# Designing a minibinder against a bacterial GNAT family N-acetyltransferase

The target is a bacterial GNAT family N-acetyltransferase.

Target sequence: MANQGVIRPATPADYPALYRICLETADAGGDARALYSDPNYPGQRFAVPYARFAPDFAFVLEIGGEVMGYVVAAPDTRAFEAQLQAEWWPLWQEKYRQRTASAPLDNKVLDAIRQPDSAADALVAQWPAHLHINLLPAAQKGGWGRKMIEHELEALRAAGVSGVHLGVSLQNEQVCAFYQRMGFTPIMRSNAIYMGQIL

Starting binder sequence: SKIEKLYEELLLELTSPKEREKLKKSYKRPEETGERQSKIIRKYAKKGIDKKYLKNVAAALYVQFLAVGMSEEDAEKIKEELLKEIK

The predicted pose of the binder on its target:
């Protein structure tokens, strides 16, 4: 009855859960399993590379022994982008070289893996870090979203990071109020609503 | 909390469609833009909002000034003025 959640560092044993949670929240917060032919596609972009290459900033929410959410960050977006270009994207570009699109979002995700996006200079100038957070619906009660964000912000501050941003899907704009209550401010609107907080 | 509510109010005032239209019309007049934004900052500083929230707003406004076509020099000048109000 009391919420028995535990926030702890992510480990490689958690990667399957990170892929699953990312997939089940990748449709503007909703379940995207029908939208991707490979369940790992969204997690290659938005979850597992953070846990692998920035493990000090990767955390999971365990409830009843099950991983029900994660928060991940890159403390230096430009350095992280360079690291992924050197050590992450070539792996999946090779593995996916002959993949064809068969589900509605396959083309978009494969294109982004083949030619990864870069954050805008104006965004990283004052908010060099960025984060992603996803909780399964069953875990979205009990204030866990706030607790996960606060935990990540504490880790970023402890590392001397001066600012952090995140992106909100244009189809999920209602969650901006949650981030505003956490101290984030809207910065710019392009492919997503980018919000940031000076640390 | 009371501080979170004040921050919500501040953001609603700064991100309103009316304020966005004013910014698009005034970006070539940075002193007018700076005076308007400084009045809002002073209002919320008087209400006791934590200065970290006001610093967040000043940083975000700088980017919005650039996005409407304001020069870096003018946008930086306004940001410095806003930070002085927060001090």

All structures here are computed, and every effect on binding is a prediction drawn from them rather than a measurement.

## Helix 4 and the target's Trp127

What happens when the binder's Ala59, in helix 4, loses its methyl group through Ala59→Gly? Predicted affinity decreases sharply. In the starting design, Ala59 rests against the target's Trp127 and Ile198, while its backbone hydrogen-bonds to the target's Gln126. With glycine, the model finds no reliable placement for the binder. Glycine removes a small nonpolar contact and makes a helix more flexible, and either could explain the loss. The starting design remains the incumbent, the best so far.

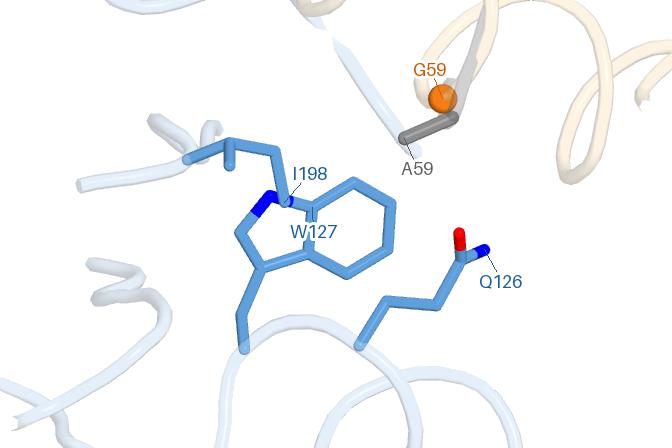
Ala59→Gly laid onto the earlier pose near the target's Gln126, Trp127 and Ile198, with the old side chain in gray, the new one in orange and target residues in blue. Here and below, any dashes link polar atoms that lie close in one sampled model; the description keeps to bonds found in a majority of the models.

Does the picture change when Ala59→Gly comes with Val57→Ile in the same helix? Predicted binding is again greatly reduced. The binder's Val57 only grazes the target's Thr185, and the variant has no dependable pose. Since the glycine alone does comparable damage, we learn only that isoleucine does not rescue it.

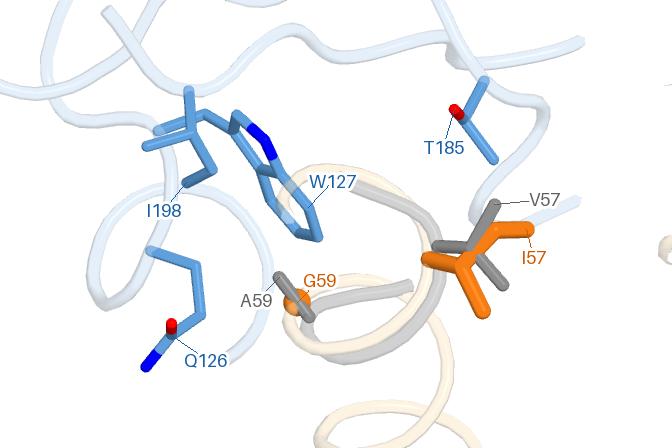
Ala59→Gly and Val57→Ile, with the target's Gln126, Trp127, Thr185 and Ile198.

How about larger side chains in helix 4, with Asn56→Gln and Ala59→Trp? By the model, this variant is far less likely to bind. The incumbent's Asn56 hydrogen-bonds to the backbone of the target's Gly183 and Ile198 and lies against its Gln197. After the substitutions, the binder's position is uncertain. Glutamine's extra carbon may put the amide out of register, or tryptophan may crowd the target's Trp127; this round cannot separate the two.

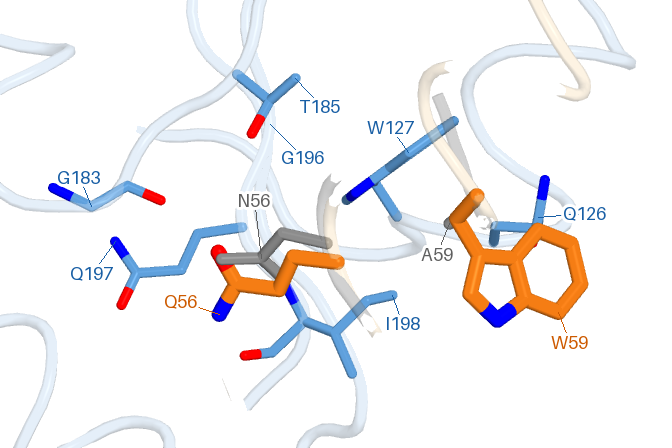
Asn56→Gln and Ala59→Trp laid onto the earlier pose, with target residues including Trp127, Gly183, Gln197 and Ile198.

## Helix 1 alongside helix 4

Suppose helix 1 gives up a ring and helix 4 gains one: what do Tyr7→Ser and Val63→Tyr do? The predicted effect is strongly negative. The binder's Tyr7 lies against the target's Gln180, Gly183 and Phe184, with hydrogen bonds to the backbone of the latter two and to Thr185. Its Val63 meets the target's Trp127, Ile187 and Met188. The variant cannot be placed with any assurance. Serine probably lacks the reach of Tyr7, and tyrosine may be too bulky at 63, but neither is tested alone.

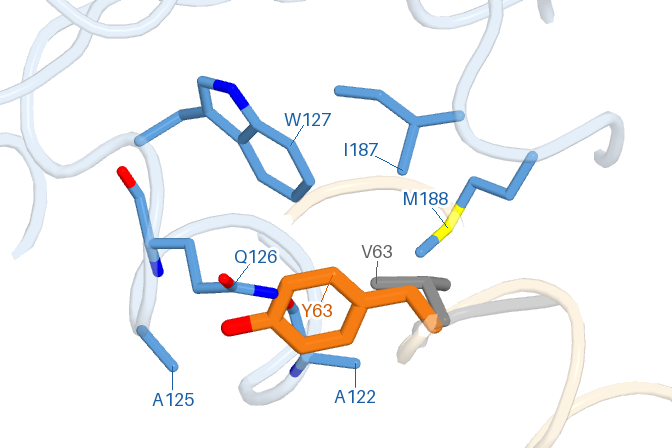
Val63→Tyr laid onto the earlier pose, with target residues including Ala122, Trp127, Ile187 and Met188.

What follows from Glu13→Phe, which exchanges a charge for an aromatic ring in helix 1? Predicted affinity increases, and this variant becomes the incumbent. Neither side chain makes a lasting contact with the target, but the pose shifts. The binder's Tyr7 now leans on the target's Thr185 and Pro186, giving up its hydrogen bond to Thr185, and the binder's Lys52 reaches the target's Leu199. The benefit seems indirect, perhaps a change in how helix 1 settles.

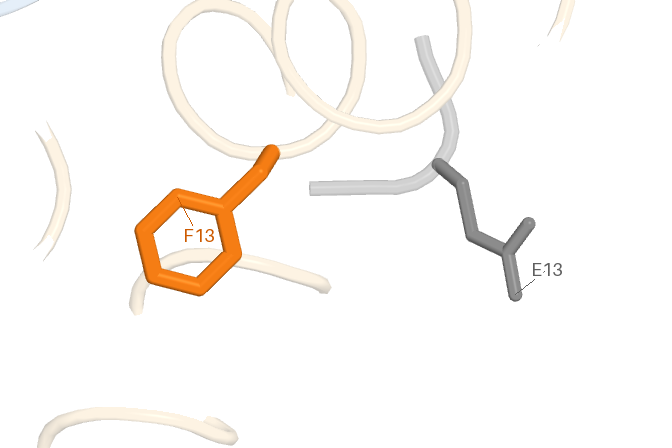
Glu13→Phe, with the old binder laid onto the new pose and no target residue near enough to draw.

## Facing the target's Pro186 and Ile187

What do we get from Leu11→Phe in helix 1 together with Gln64→Tyr in helix 4? Predicted binding falls steeply. In the incumbent, Leu11 sits against the target's Pro186, and Gln64 hydrogen-bonds to that proline's backbone. With both rings present, no trustworthy pose emerges. They may crowd the same short stretch of target strand, and tyrosine cannot copy the amide's geometry, though the blame cannot be assigned to either one.

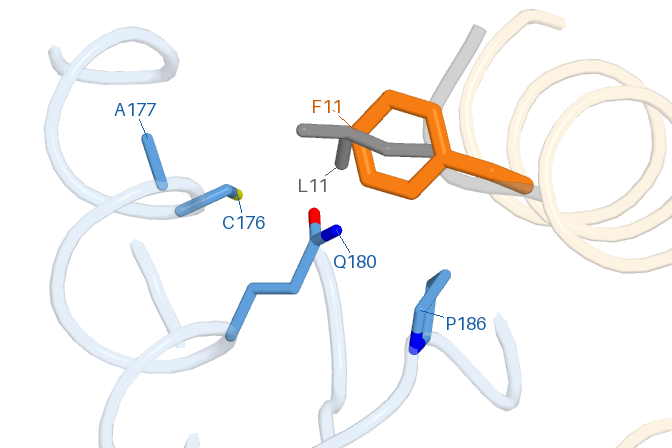
Leu11→Phe, with the target's Cys176, Ala177, Gln180 and Pro186.

And Ala60→Tyr on its own, in helix 4? The model makes binding much less likely. The binder's Ala60 touches the target's Ile187, whereas the tyrosine variant has no well-defined placement. An alanine in direct contact often marks a spot where two surfaces approach closely, so a large ring probably holds them apart.

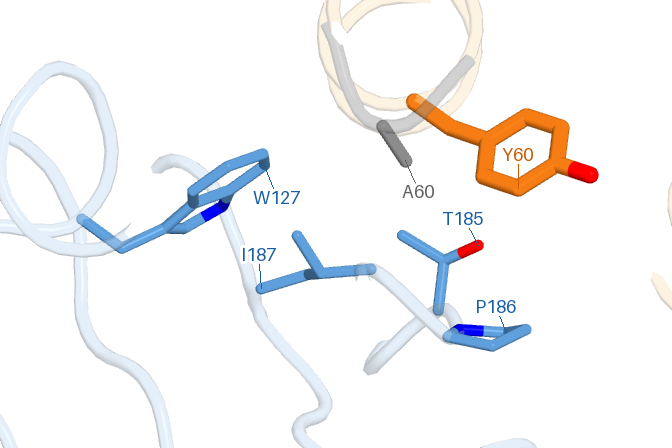
Ala60→Tyr, with the target's Trp127, Thr185, Pro186 and Ile187.

One helical turn along, what does Gln64→Phe do by itself? Predicted affinity decreases by a wide margin, and again the model cannot settle on a pose. Phenylalanine has no polar side-chain group to replace glutamine's hydrogen bond to the backbone of the target's Pro186. Both aromatic residues tried at 64 appear in variants that fare very badly, suggesting that a slim, flexible polar side chain suits the spot better than a rigid ring.

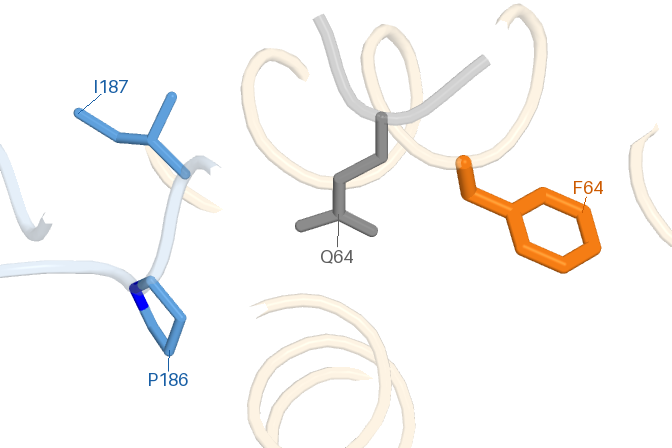
Gln64→Phe laid onto the earlier pose, beside the target's Pro186 and Ile187.

## Positions 7 and 56, and the outer helices

What if Tyr7→Phe in helix 1 and Asn56→Met in helix 4 replace two polar groups with nonpolar side chains? The predicted effect is negative. The incumbent's Tyr7 hydrogen-bonds to the backbone of the target's Phe184, while its Asn56 bonds to the target's Trp127 and Thr185 and the backbone of Gly196 and Ile198.

The variant docks somewhere else: Phe7 meets the target's Leu91, Trp92 and Lys95, and Met56 meets its Glu87, Pro90 and Leu91. Hydrogen bonds demand a particular geometry, so they plausibly help select the original site, although the share of each substitution is unknown.

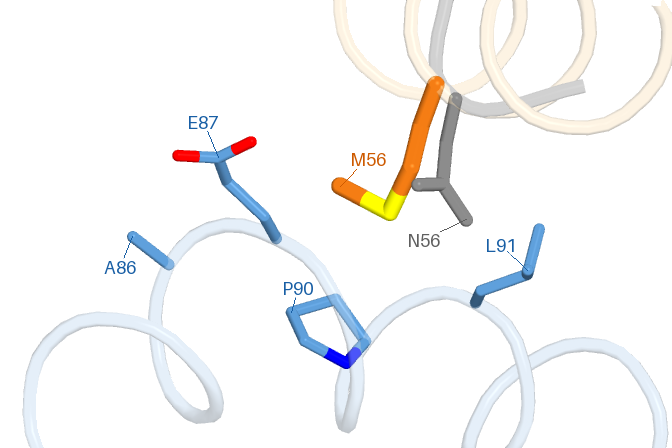
Asn56→Met, with the old binder laid onto the new pose, near the target's Ala86, Glu87, Pro90 and Leu91.

How does the design respond to opposite charge reversals, Lys2→Glu in helix 1 and Glu76→Lys in helix 5? Predicted binding is improved, and both join Phe13 in the new incumbent. Neither position has a persistent target contact before or after, and the binder's Tyr7 even loses its hydrogen bond to the backbone of the target's Phe184. The contacts do not explain the gain. Glutamate near the start of a helix generally stabilizes it, but that is only a possibility here, and neither substitution can take the credit alone.

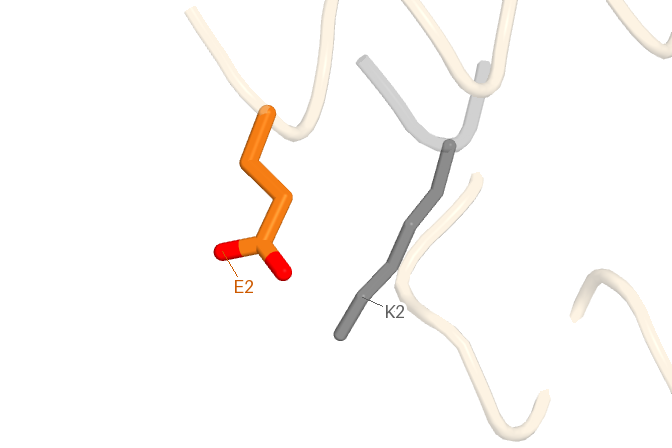
Lys2→Glu, with the old binder laid onto the new pose and no target residue within drawing range.

## Helix 1 and the start of helix 4

What comes of pairing Leu10→Phe in helix 1 with Ala59→Ser in helix 4? Predicted affinity decreases. The binder's position 10 stays out of steady contact with the target. Ser59 keeps alanine's backbone hydrogen bond to the target's Gln126 and its contact with Trp127, and adds a side-chain bond to Gln126. An extra hydrogen bond is evidently no guarantee. Serine's weaker preference for helices may offset it, or Phe10 may disturb the binder itself.

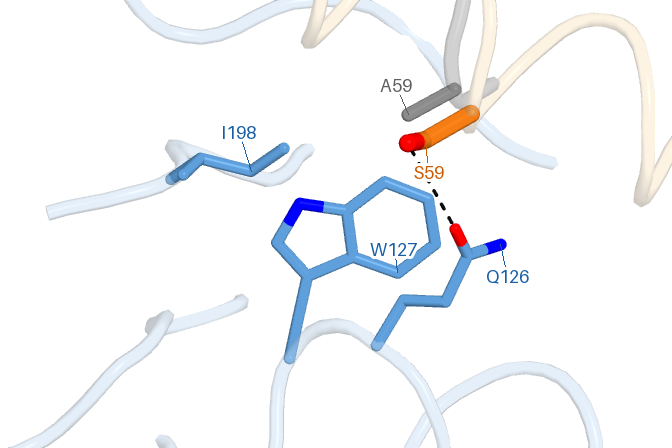
Ala59→Ser, with the target's Gln126, Trp127 and Ile198.

What does a polar residue do at position 11, with Leu11→Gln? This variant is less likely to bind, by the model. The binder's Leu11 rests on the target's Pro186, but glutamine holds no regular contact. The binder's Leu14 also leaves Pro186, and a new contact between its Phe13 and the target's Ile193 does not compensate. Proline's nonpolar ring seems better served by leucine than by an amide.

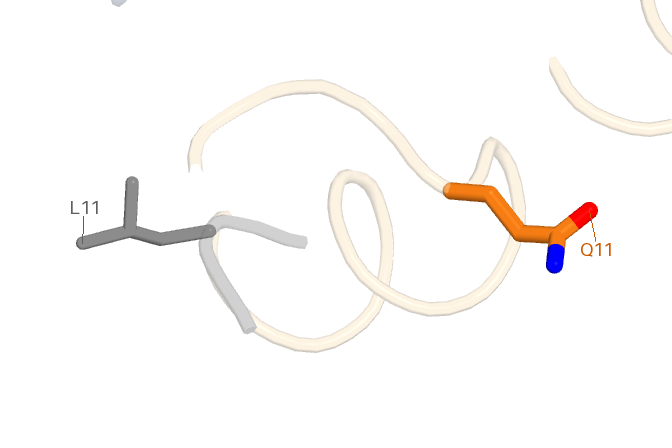
Leu11→Gln, with the old binder laid onto the new pose and no target residue close enough to show.

Where do Leu14→Glu in helix 1 and Lys52→Arg in helix 4 leave us? Predicted binding is reduced. The incumbent's Leu14 lies on the target's Pro186, whereas Glu14 merely brushes the target's Arg189. Arg52, like the lysine before it, puts a positive charge near the target's positive Arg157. The lost nonpolar contact is a plausible cause, but the arginine may contribute too.

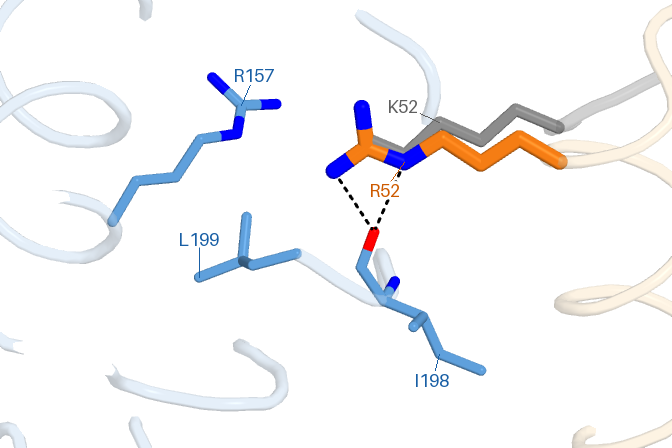
Lys52→Arg, with the target's Arg157, Ile198 and Leu199.

What about Leu11→Ile, which keeps size and nonpolar character while moving the branch point? The predicted effect is negative. Isoleucine does not maintain leucine's contact with the target's Pro186, though the binder's Lys52 picks up a contact with the target's Ile198. Taken with the glutamine result, this suggests that position 11 depends on leucine's shape as well as its greasiness.

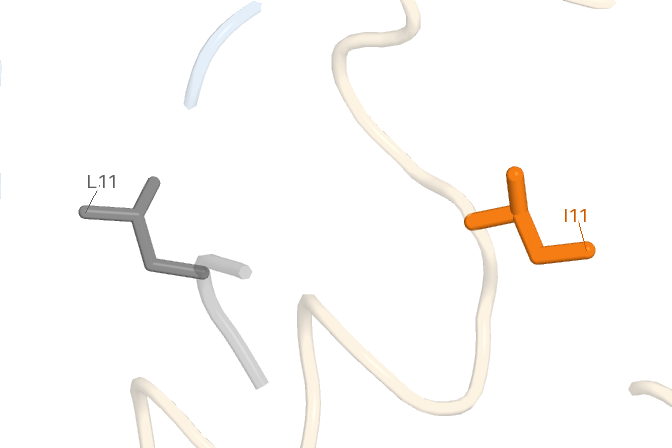
Leu11→Ile, with the old binder laid onto the new pose and no target residue near enough to appear.

How does the binder fare with Leu10→Ser in helix 1 and Ala59→Met in helix 4? Predicted affinity decreases. Ser10, like leucine, has no stable target contact. Met59 retains the backbone bond to the target's Gln126 and lies against its Gln126, Trp127 and Ile198. Elsewhere, the binder's Tyr7 and Gln64 gain hydrogen bonds to the target backbone at Gly183 and Pro186 respectively, and its Ala60 meets the target's Trp127.

These richer contacts do not account for the decline. Position 59 can apparently accommodate a longer, flexible side chain, and the cost might instead come from losing Leu10 within the binder.

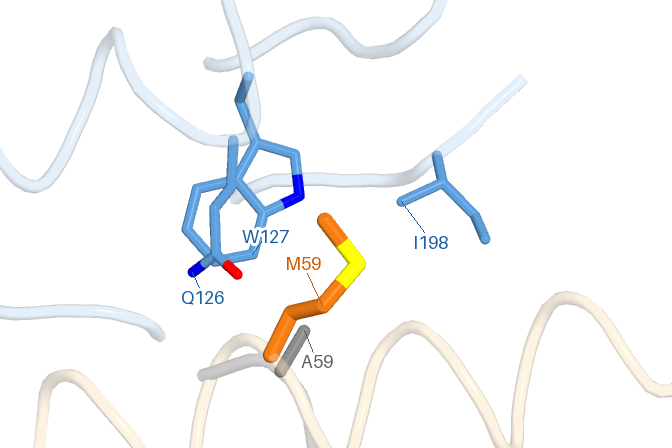
Ala59→Met, with the target's Gln126, Trp127 and Ile198.

## The interface as a whole

The best design overall carries Lys2→Glu, Glu13→Phe and Glu76→Lys. Its predicted binding is greatly improved over the start, and its interface is modeled with confidence, yet none of these residues steadily touches the target.

Final binder sequence: SEIEKLYEELLLFLTSPKEREKLKKSYKRPEETGERQSKIIRKYAKKGIDKKYLKNVAAALYVQFLAVGMSEEDAKKIKEELLKEIK

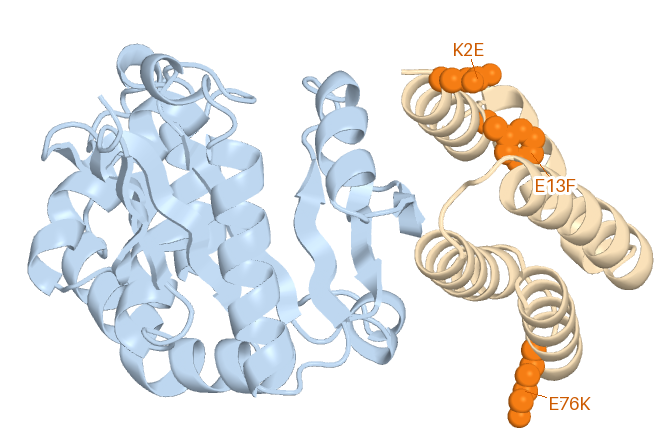
The final complex, with the target in pale blue, the binder in pale orange and the side chains that differ from the start as orange spheres.

What, then, does this target want? On the binder's helix 4, the predictions favor keeping Asn56, whose short amide hydrogen-bonds to the target's Trp127 and the backbone of Gly183, Gly196 and Ile198. They also favor the compact nonpolar Ala59, Ala60 and Val63 against the target's Trp127 and Ile187. On helix 1, they favor Leu11 and Leu14 against the target's Pro186, and Tyr7 beside its Gln180. Several of these preferences rest on paired substitutions, so they are tentative.

The binder's Tyr53, against the target's Gln180 and Gly183, and its Lys79, bonded to the target's Gln126, also take part but are untested. So is removing the binder's positive charge at 52, near the target's Arg157.

The predictions argue against glycine at binder position 59, aromatic rings at 60 and 64, and glutamine or isoleucine at 11. Less directly, they discourage large rings at 59 and 63 and stripping the polar groups from 7 and 56 together. They favor preserving this close fit and seeking gains at nearby positions outside the contact surface.